The binder covers a surface where a helical patch meets a short stretch of strand and loop on a protein-tyrosine phosphatase family protein from Prochlorococcus marinus. All structures and outcomes here come from computational prediction, so real binding may differ.

Target sequence: MKKFKSQRSFNIDWILVNELAIGRAPKYEQDFLKMRDEGIVSVLSLCREDEAEFPTQMRDLFRCERFILPDHKSGRIPSIEELNQAISLLAELKKNGPIFVHCIAAMERSPLVCMAWLIKEHNLKPQQSLDYMMQIHPGTNPLAEQFELLHEIKY

Starting binder: MKEEQKRRMEELLRAAEELARKHGGSKFRRFMRRFRRRLRSSSSGYSEEELLLFALFAFYLQHRR

Predicted complex (target, then binder):
């Protein structure tokens, strides 16, 4: 039985309902329309343009912003300064309404940013932020050293 | 710090109870049961009180809009 999974591989996981959502990089019109229909108004991409473009239709539907974070292939983890900058941009975009944050597969970079935001804005401890993310977004899988960075976040 | 954390948890409990009334009791009970069961099986070692409070917090976050 064949390819139902590949046609439906785009999920929107609401970390904060009607405020903050996470998922893989949107690729197709049906992804963009689903995001619009769920009320998303802004997109924050944490990956490079060559990893995930903002096609014209996406730019027409959403306010699209990019803040590139290193993944494990880059030979380093994000610095605390980079993580704090991503959080600040997230906070700015959230003022406009619900936001969707993504990287390529939503396993490392975007879950890390969401966890950091939950710690800073909602007083979760790092372990609680991970446990929460794993319940809401099961693909969450930061590297141990990425996770340890979360202890440096100031309230 | 413990005093402040208690106040935050009391506020959270009240907010979650209001949301549970808004969304109906079966949705709230199912979420609370599922969330706690999955965390109970994790290696994080939460007490039953911590599971309850975390589940209430999670329900609030999911439904606060």
């Amino acid at each position: 039985m064949k390819k139902f999974k590949s046609q439906r591989s785009f999920n929107i996981d609401w970390i904060l309902v009607n405020e903050l959502a996470i998922g893989r990089a949107p690729k197709y019109e049906q992804d963009f329309l689903k995001m619009r229909d769920e009320g998303i108004v802004s997109v924050l991409s944490l990956c490079r343009e060559d990893e995930a473009e903002f096609p014209t239709q996406m730019r027409d539907l959403f306010r699209c912003e990019r803040f590139i974070l290193p993944d494990h292939k880059s030979g380093r983890i994000p610095s605390i300064e980079e993580l704090n900058q991503a959080i600040s941009l997230l906070a700015e975009l959230k003022k406009n309404g619900p936001i969707f944050v993504h990287c390529i597969a939503a396993m490392e970079r975007s879950p890390l940013v969401c966890m950091a935001w939950l710690i800073k804005e909602h007083n979760l401890k790092p372990q609680q932020s991970l446990d929460y993310m794993m319940q809401i977004h099961p693909g969450t899988n930061p590297l141990a050293e990425q996770f340890e960075l979360l202890h440096e976040i100031k309230y | 710090m413990k005093e402040e954390q208690k106040r935050r948890m009391e506020e959270l409990l009240r907010a979650a109870e209001e949301l549970a009334r808004k969304h109906g009791g079966s949705k709230f009970r199912r979420f609370m049961r599922r969330f706690r069961r999955r965390l109970r099986s994790s290696s994080s070692g939460y007490s039953e009180e911590e599971l309850l409070l975390f589940a209430l917090f999670a329900f609030y976050l999911q439904h606060r809009r």

The starting design is a 65-residue, three-helix minibinder. Its second helix and the following loop face the target's D131 and Q135, its third helix lies across target H122, L124, Q128 and Y132, and its tail reaches target E19. Each mutant is compared with the parent sequence, the best design up to that point.

The first mutant changes H to F at position 63, a third-helix site without steady target contact. In silico, its affinity improves over the parent sequence, and the edit is kept. F63 packs on target V17, while the binder's Q62 and R65 gain backbone hydrogen bonds to target V17 and N18, respectively. A nonpolar ring against valine plausibly steadies this end of the helix.

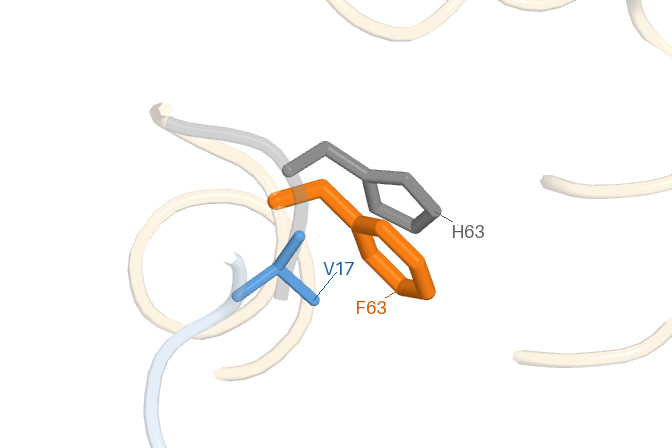
H to F at position 63 beside target V17, with the old side chain gray, the new one orange and target residues blue. Here and below, any dashes link polar atoms that lie close in one sampled model; the text counts only contacts that most of the models share.

The next edit is F to L at position 54, where the third helix rests on target Q128. Incorporating it is predicted to reduce affinity sharply. No reliable binding pose emerges, suggesting that hydrophobicity alone cannot replace the broad, flat ring.

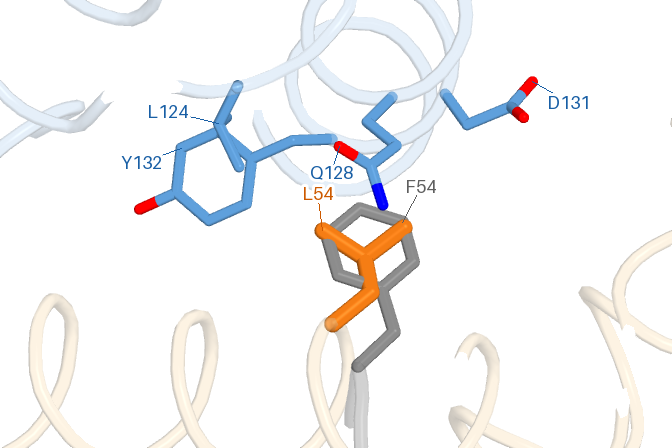
F to L at position 54, with target L124, Q128, D131 and Y132.

Q to R at position 5 and M to L at position 9, both without steady contacts, accompany L to M at position 39, which packs on target D131. The computed verdict on binding is strongly unfavorable. M39 still meets D131 and the others remain unengaged, so the contacts leave the loss unexplained.

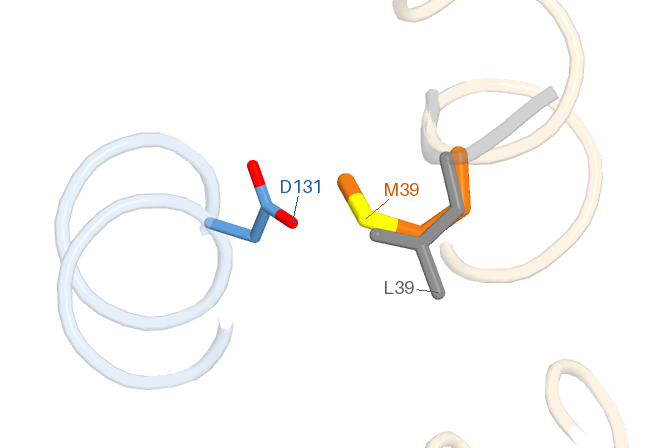
L to M at position 39, with target D131.

Consider F to E at position 31, a second-helix residue that only grazes target Q135. The edit is expected to worsen binding greatly, and the mutant finds no convincing pose. With so little direct contact, the ring may instead support the binder's own packing, which a charge would disturb.

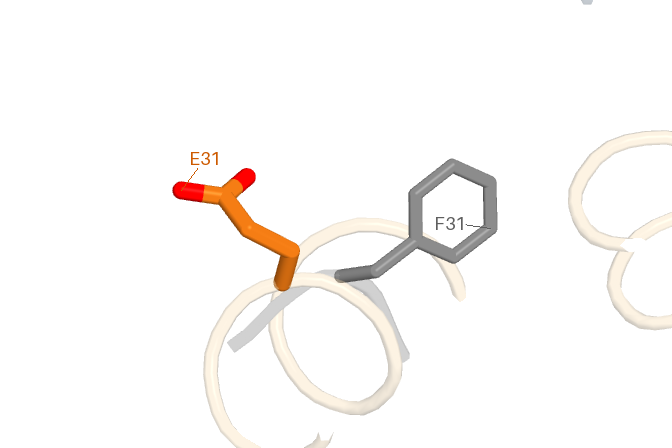
F to E at position 31, overlaid on the parent pose, with no target residue near enough to draw.

Another mutant changes F to Q at position 54, against target Q128. Its modelled affinity falls far below that of the parent sequence. Its placement is uncertain, and a flexible amide probably cannot supply the ring's packing surface.

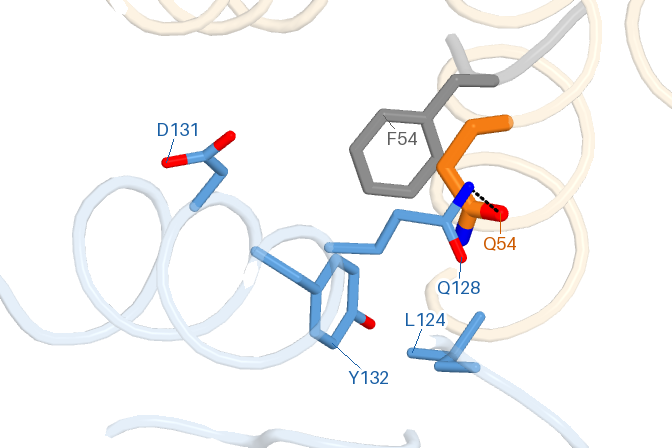
F to Q at position 54, with target L124, Q128, D131 and Y132.

F to Y at position 31 and F to Q at position 35, both by target Q135, join Q to Y at position 62, which hydrogen-bonds with target W14, V17 and Y132 and packs on I136. Together they are predicted to cut affinity steeply. No dependable pose results. Disruption around position 62 is plausible, but no edit is isolated.

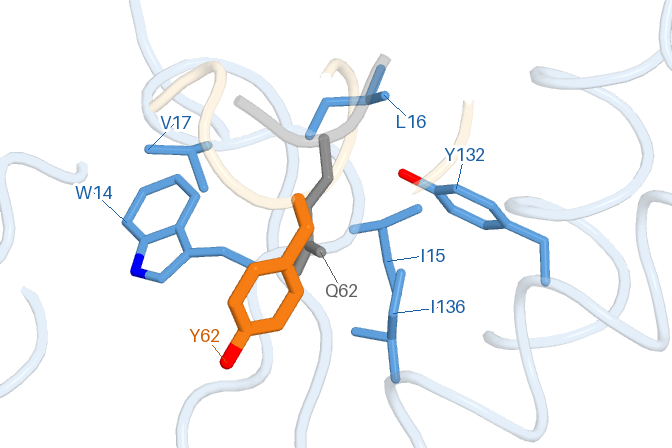
Q to Y at position 62, overlaid on the parent pose, with target W14, V17, Y132 and I136.

R to W at position 34, on target Q135, is paired with F to N at position 54, on target Q128. The predicted effect on binding is highly unfavorable, with no settled pose. Losing the ring could suffice, judging from the earlier single edits.

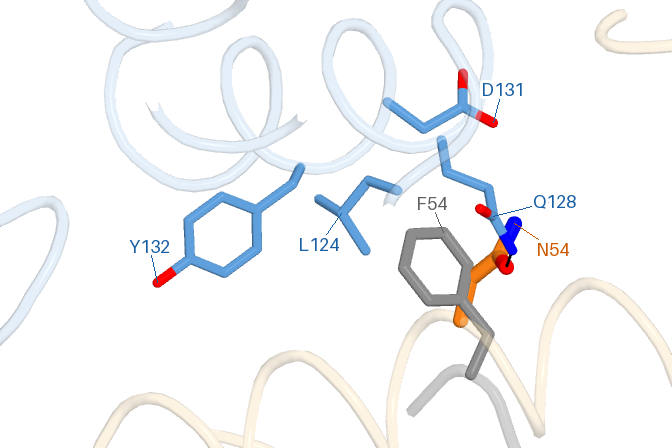
F to N at position 54, with target L124, Q128, D131 and Y132.

Next come F to L at position 35 and F to Y at position 54, which pack on target Q135 and Q128, respectively. The pair is expected to weaken binding severely, and no credible pose is found. Either the smaller side chain or the added hydroxyl could be responsible.

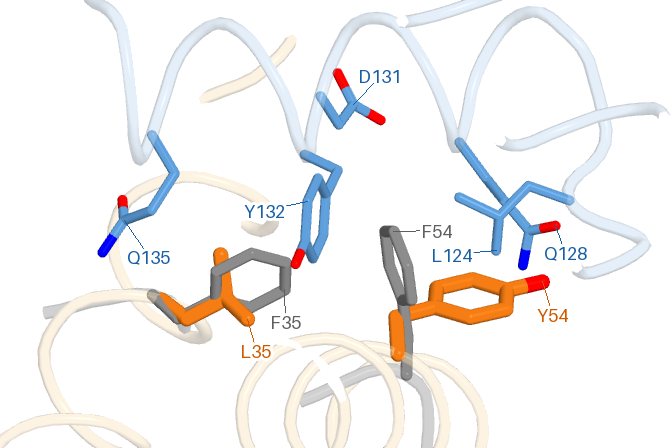
F to L at position 35 and F to Y at position 54, overlaid on the parent pose, with target Q128, Y132 and Q135.

One mutant combines R to S at positions 34 and 38, which lie by target Q135, with F to H at position 63, on target V17. In silico, affinity declines drastically and the pose becomes unreliable. The starting design docks with H63, so the serines probably contribute, perhaps by shedding contact surface and destabilizing the helix.

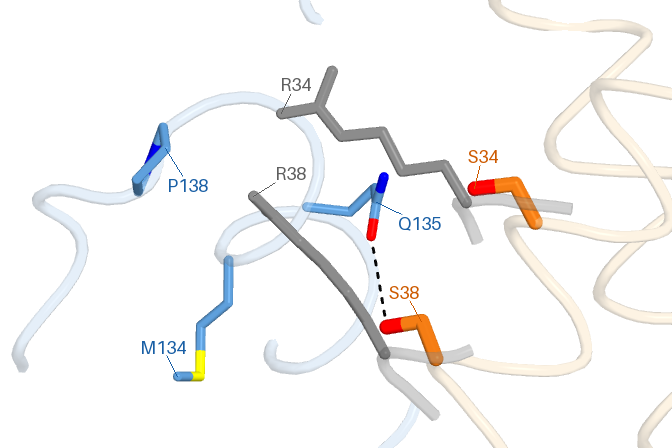
R to S at positions 34 and 38, with target M134, Q135 and P138.

A to K at position 58, F to L at position 63 and R to K at position 65 alter residues touching target Y132, V17 and the N18–E19 pair, respectively. Incorporating them is predicted to lower affinity greatly. No trustworthy pose remains. Lysine may crowd a space suited to alanine, although the three effects cannot be separated.

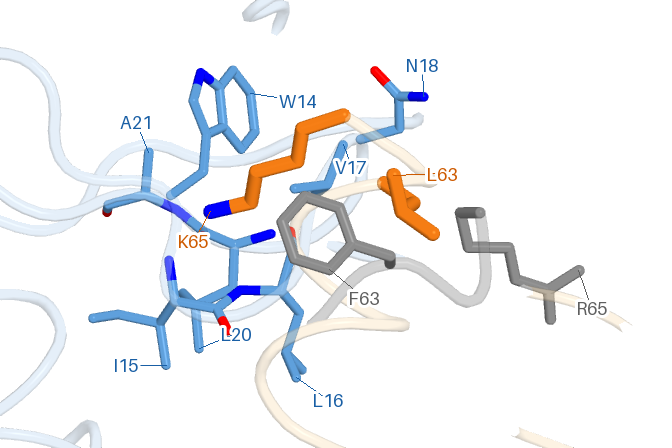
F to L at position 63 and R to K at position 65, overlaid on the parent pose, with target L16, V17 and N18.

F to R at position 54 replaces the ring on target Q128. The computed call on binding is strongly unfavorable. The mutant lacks a clear pose, so a flat but charged group seems no substitute for phenylalanine.

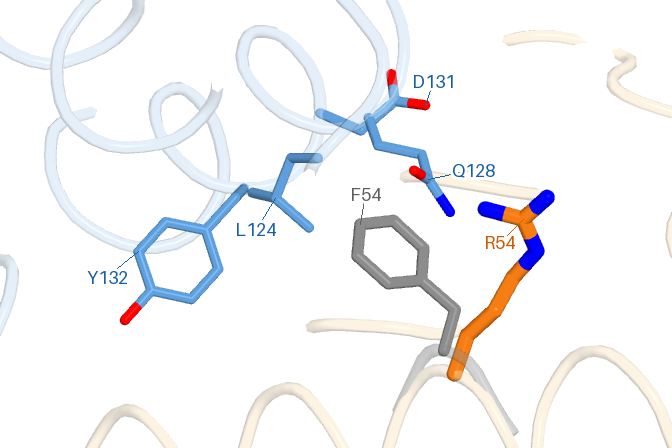
F to R at position 54, overlaid on the parent pose, with target L124, Q128, D131 and Y132.

Consider R to K at position 64, the tail residue that forms a salt bridge with target E19. This edit is expected to worsen binding. The bridge survives, but the binder's Q62 and F63 lose their hold on target V17, despite gains nearby. Arginine's shape may therefore help position the helix end.

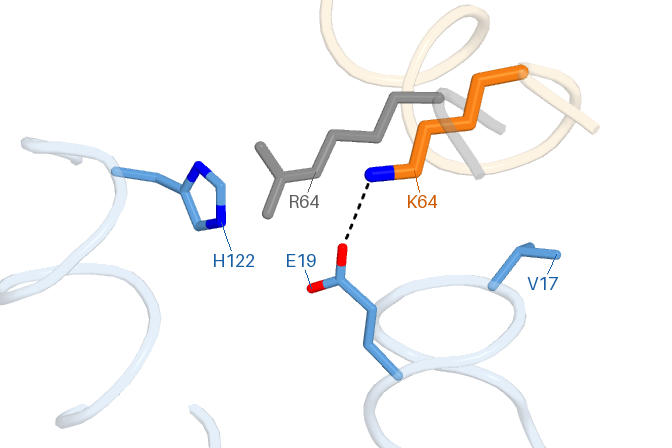
R to K at position 64, with target V17, E19 and H122.

R to K at position 64 returns with R to M at position 65, both residues being paired with target E19, and R to I at position 34, on target Q135. Modelled affinity declines relative to the parent sequence. K64 keeps its bridge, M65 merely packs on target N18, and I34 disengages. The binder's F63 again leaves target V17, so the lysine may account for part of the loss.

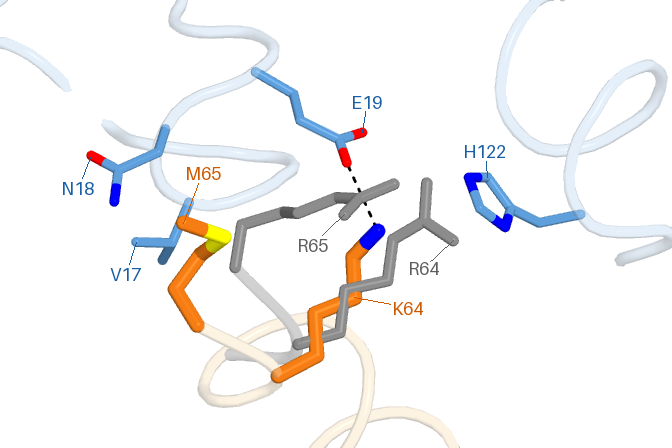
R to K at position 64 and R to M at position 65, with target V17, N18, E19 and H122.

R to Y at position 34 and F to W at position 54, on target Q135 and Q128, accompany L to F at position 61, nestled among target L16, H122 and Y132. The combination is predicted to reduce affinity sharply. No firm pose emerges, possibly because larger rings overfill the interface.

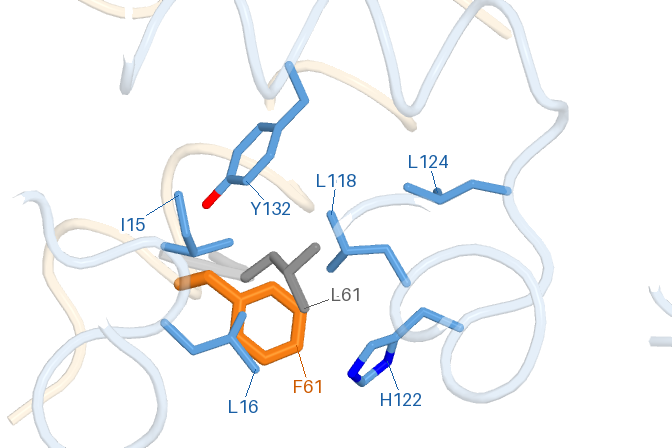
L to F at position 61, with target L16, L118, H122, L124 and Y132.

R to Y at position 38, which brushes target M134 and Q135, is combined with F to Y at position 57, on target L124. The predicted effect on binding is favorable, and both edits carry forward. Y38 packs on and hydrogen-bonds to target D131, while Y57 keeps L124 and bonds to the backbone of target H122. Each tyrosine offers packing plus a hydroxyl with a partner, though their separate contributions are unknown.

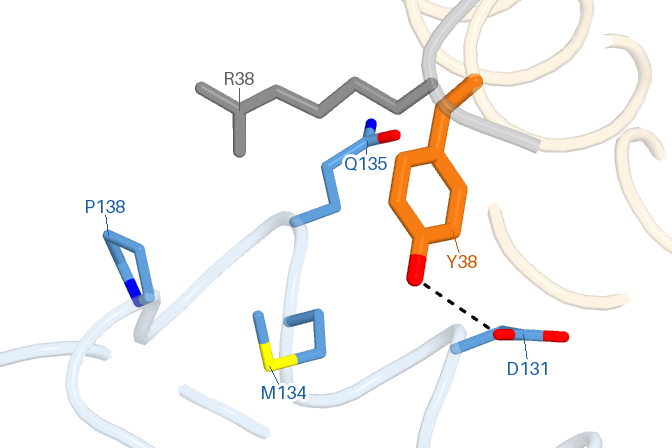
R to Y at position 38, with target D131, M134, Q135 and P138.

Next, Q to E at position 5 and L to V at position 19, neither in steady contact, join S to A at position 44, a loop residue hydrogen-bonded to target Q127. They are expected to improve binding and enter the parent sequence. A44 retains only packing on Q127, the binder's F31 settles on target Q135, and its R64 no longer lies near the like-charged target K94. A subtle repositioning may explain the gain.

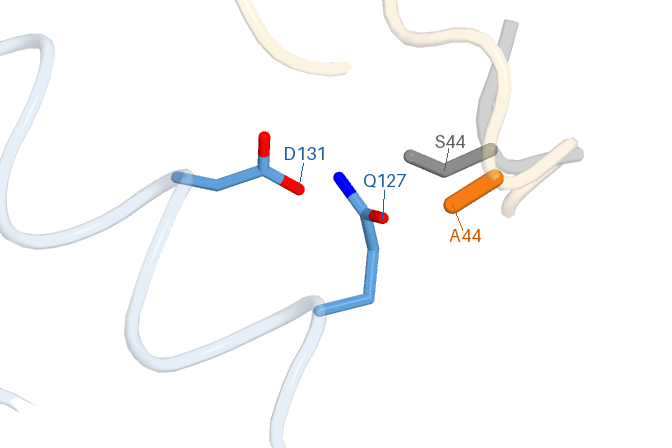
S to A at position 44, with target Q127 and D131.

F to M at position 54 replaces a ring that now packs on target L124 as well as Q128. In silico, affinity drops far below that of the parent sequence, with no secure pose. Like leucine, methionine apparently lacks the required shape.

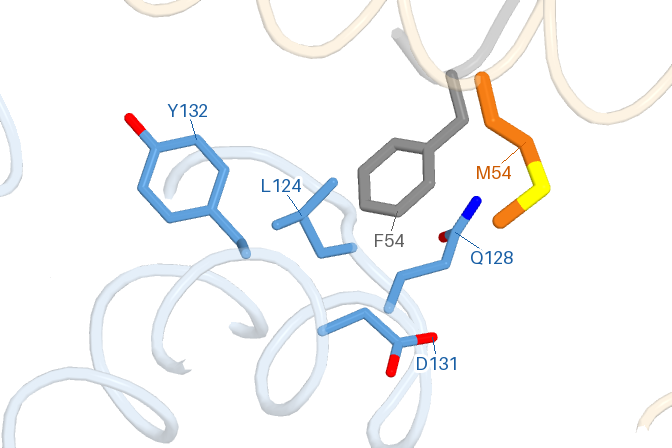
F to M at position 54, overlaid on the parent pose, with target L124, Q128, D131 and Y132.

H to R at position 23, K to L at position 27 and L to A at position 53 alter one residue per helix, none in steady target contact. Incorporating them is predicted to boost affinity, and all are retained. Only R23 reaches the target, skimming V17 and N18, which hardly explains the gain.

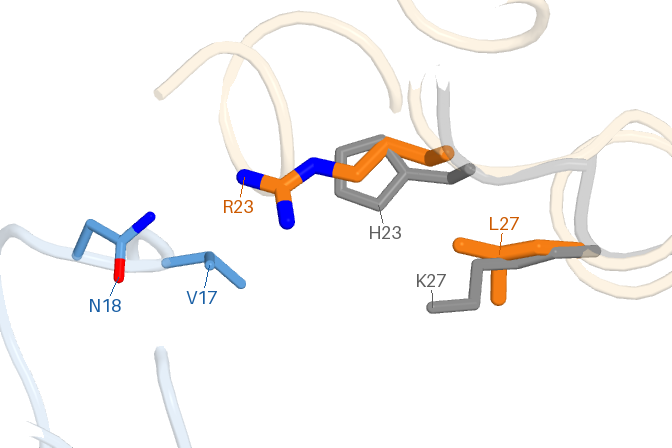
H to R at position 23 and K to L at position 27, with target V17 and N18.

S to W at position 42, a loop residue hydrogen-bonded to target D131, is paired with Q to M at position 62, which bonds with target W14, V17 and Y132. The computed verdict on binding is strongly unfavorable, and no reliable pose is found. Both edits remove hydrogen-bonding side chains, so either could be the cause.

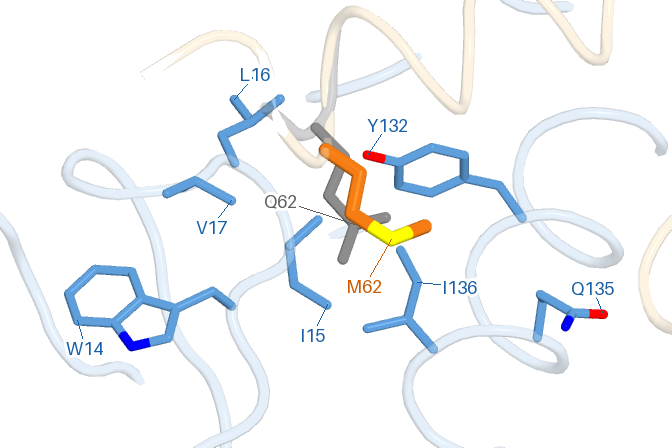
Q to M at position 62, with target W14, V17, Y132 and I136.

The best design overall is the mutant that introduces R23, L27 and A53, carrying the earlier E5, V19, Y38, A44, Y57 and F63. Its interface is modelled with confidence, and it is predicted to bind far better than the starting design.

Final binder: MKEEEKRRMEELLRAAEEVARKRGGSLFRRFMRRFRRYLRSSSAGYSEEELLAFALYAFYLQFRR

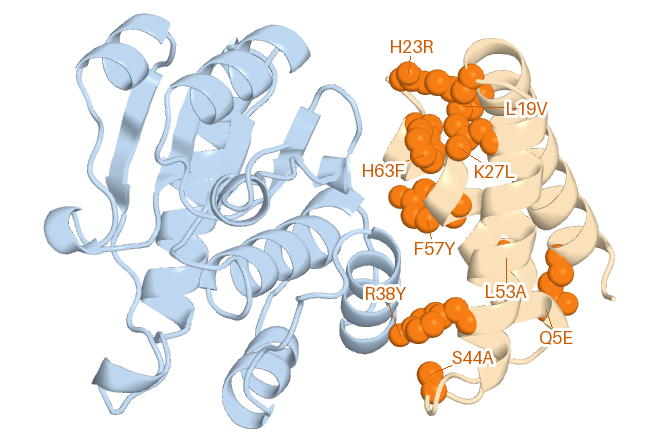
The final complex, with the target pale blue, the binder pale orange and side chains that differ from the start as orange spheres.

For this target, the predictions favor a close-fitting hydrophobic center bordered by hydrogen bonds. The clearest preference is for phenylalanine at binder position 54, against target L124 and Q128. Binder F31 also resists replacement by an acid, and F63 provides a useful nonpolar cover for target V17. Retaining the binder's F35, small A58 and L61 around target Y132 is favored, although these are altered only in combination.

At the border, the favored design surrounds target D131 with hydroxyls from binder Y38, S42 and Y46, bonds to the target backbone through Y57 and Q62, and meets target E19 with arginines at positions 64 and 65. The predictions argue against aliphatic, polar or charged replacements at position 54 and against lysine at position 64, and they suggest caution with added bulk in the center or the loss of glutamine at position 62.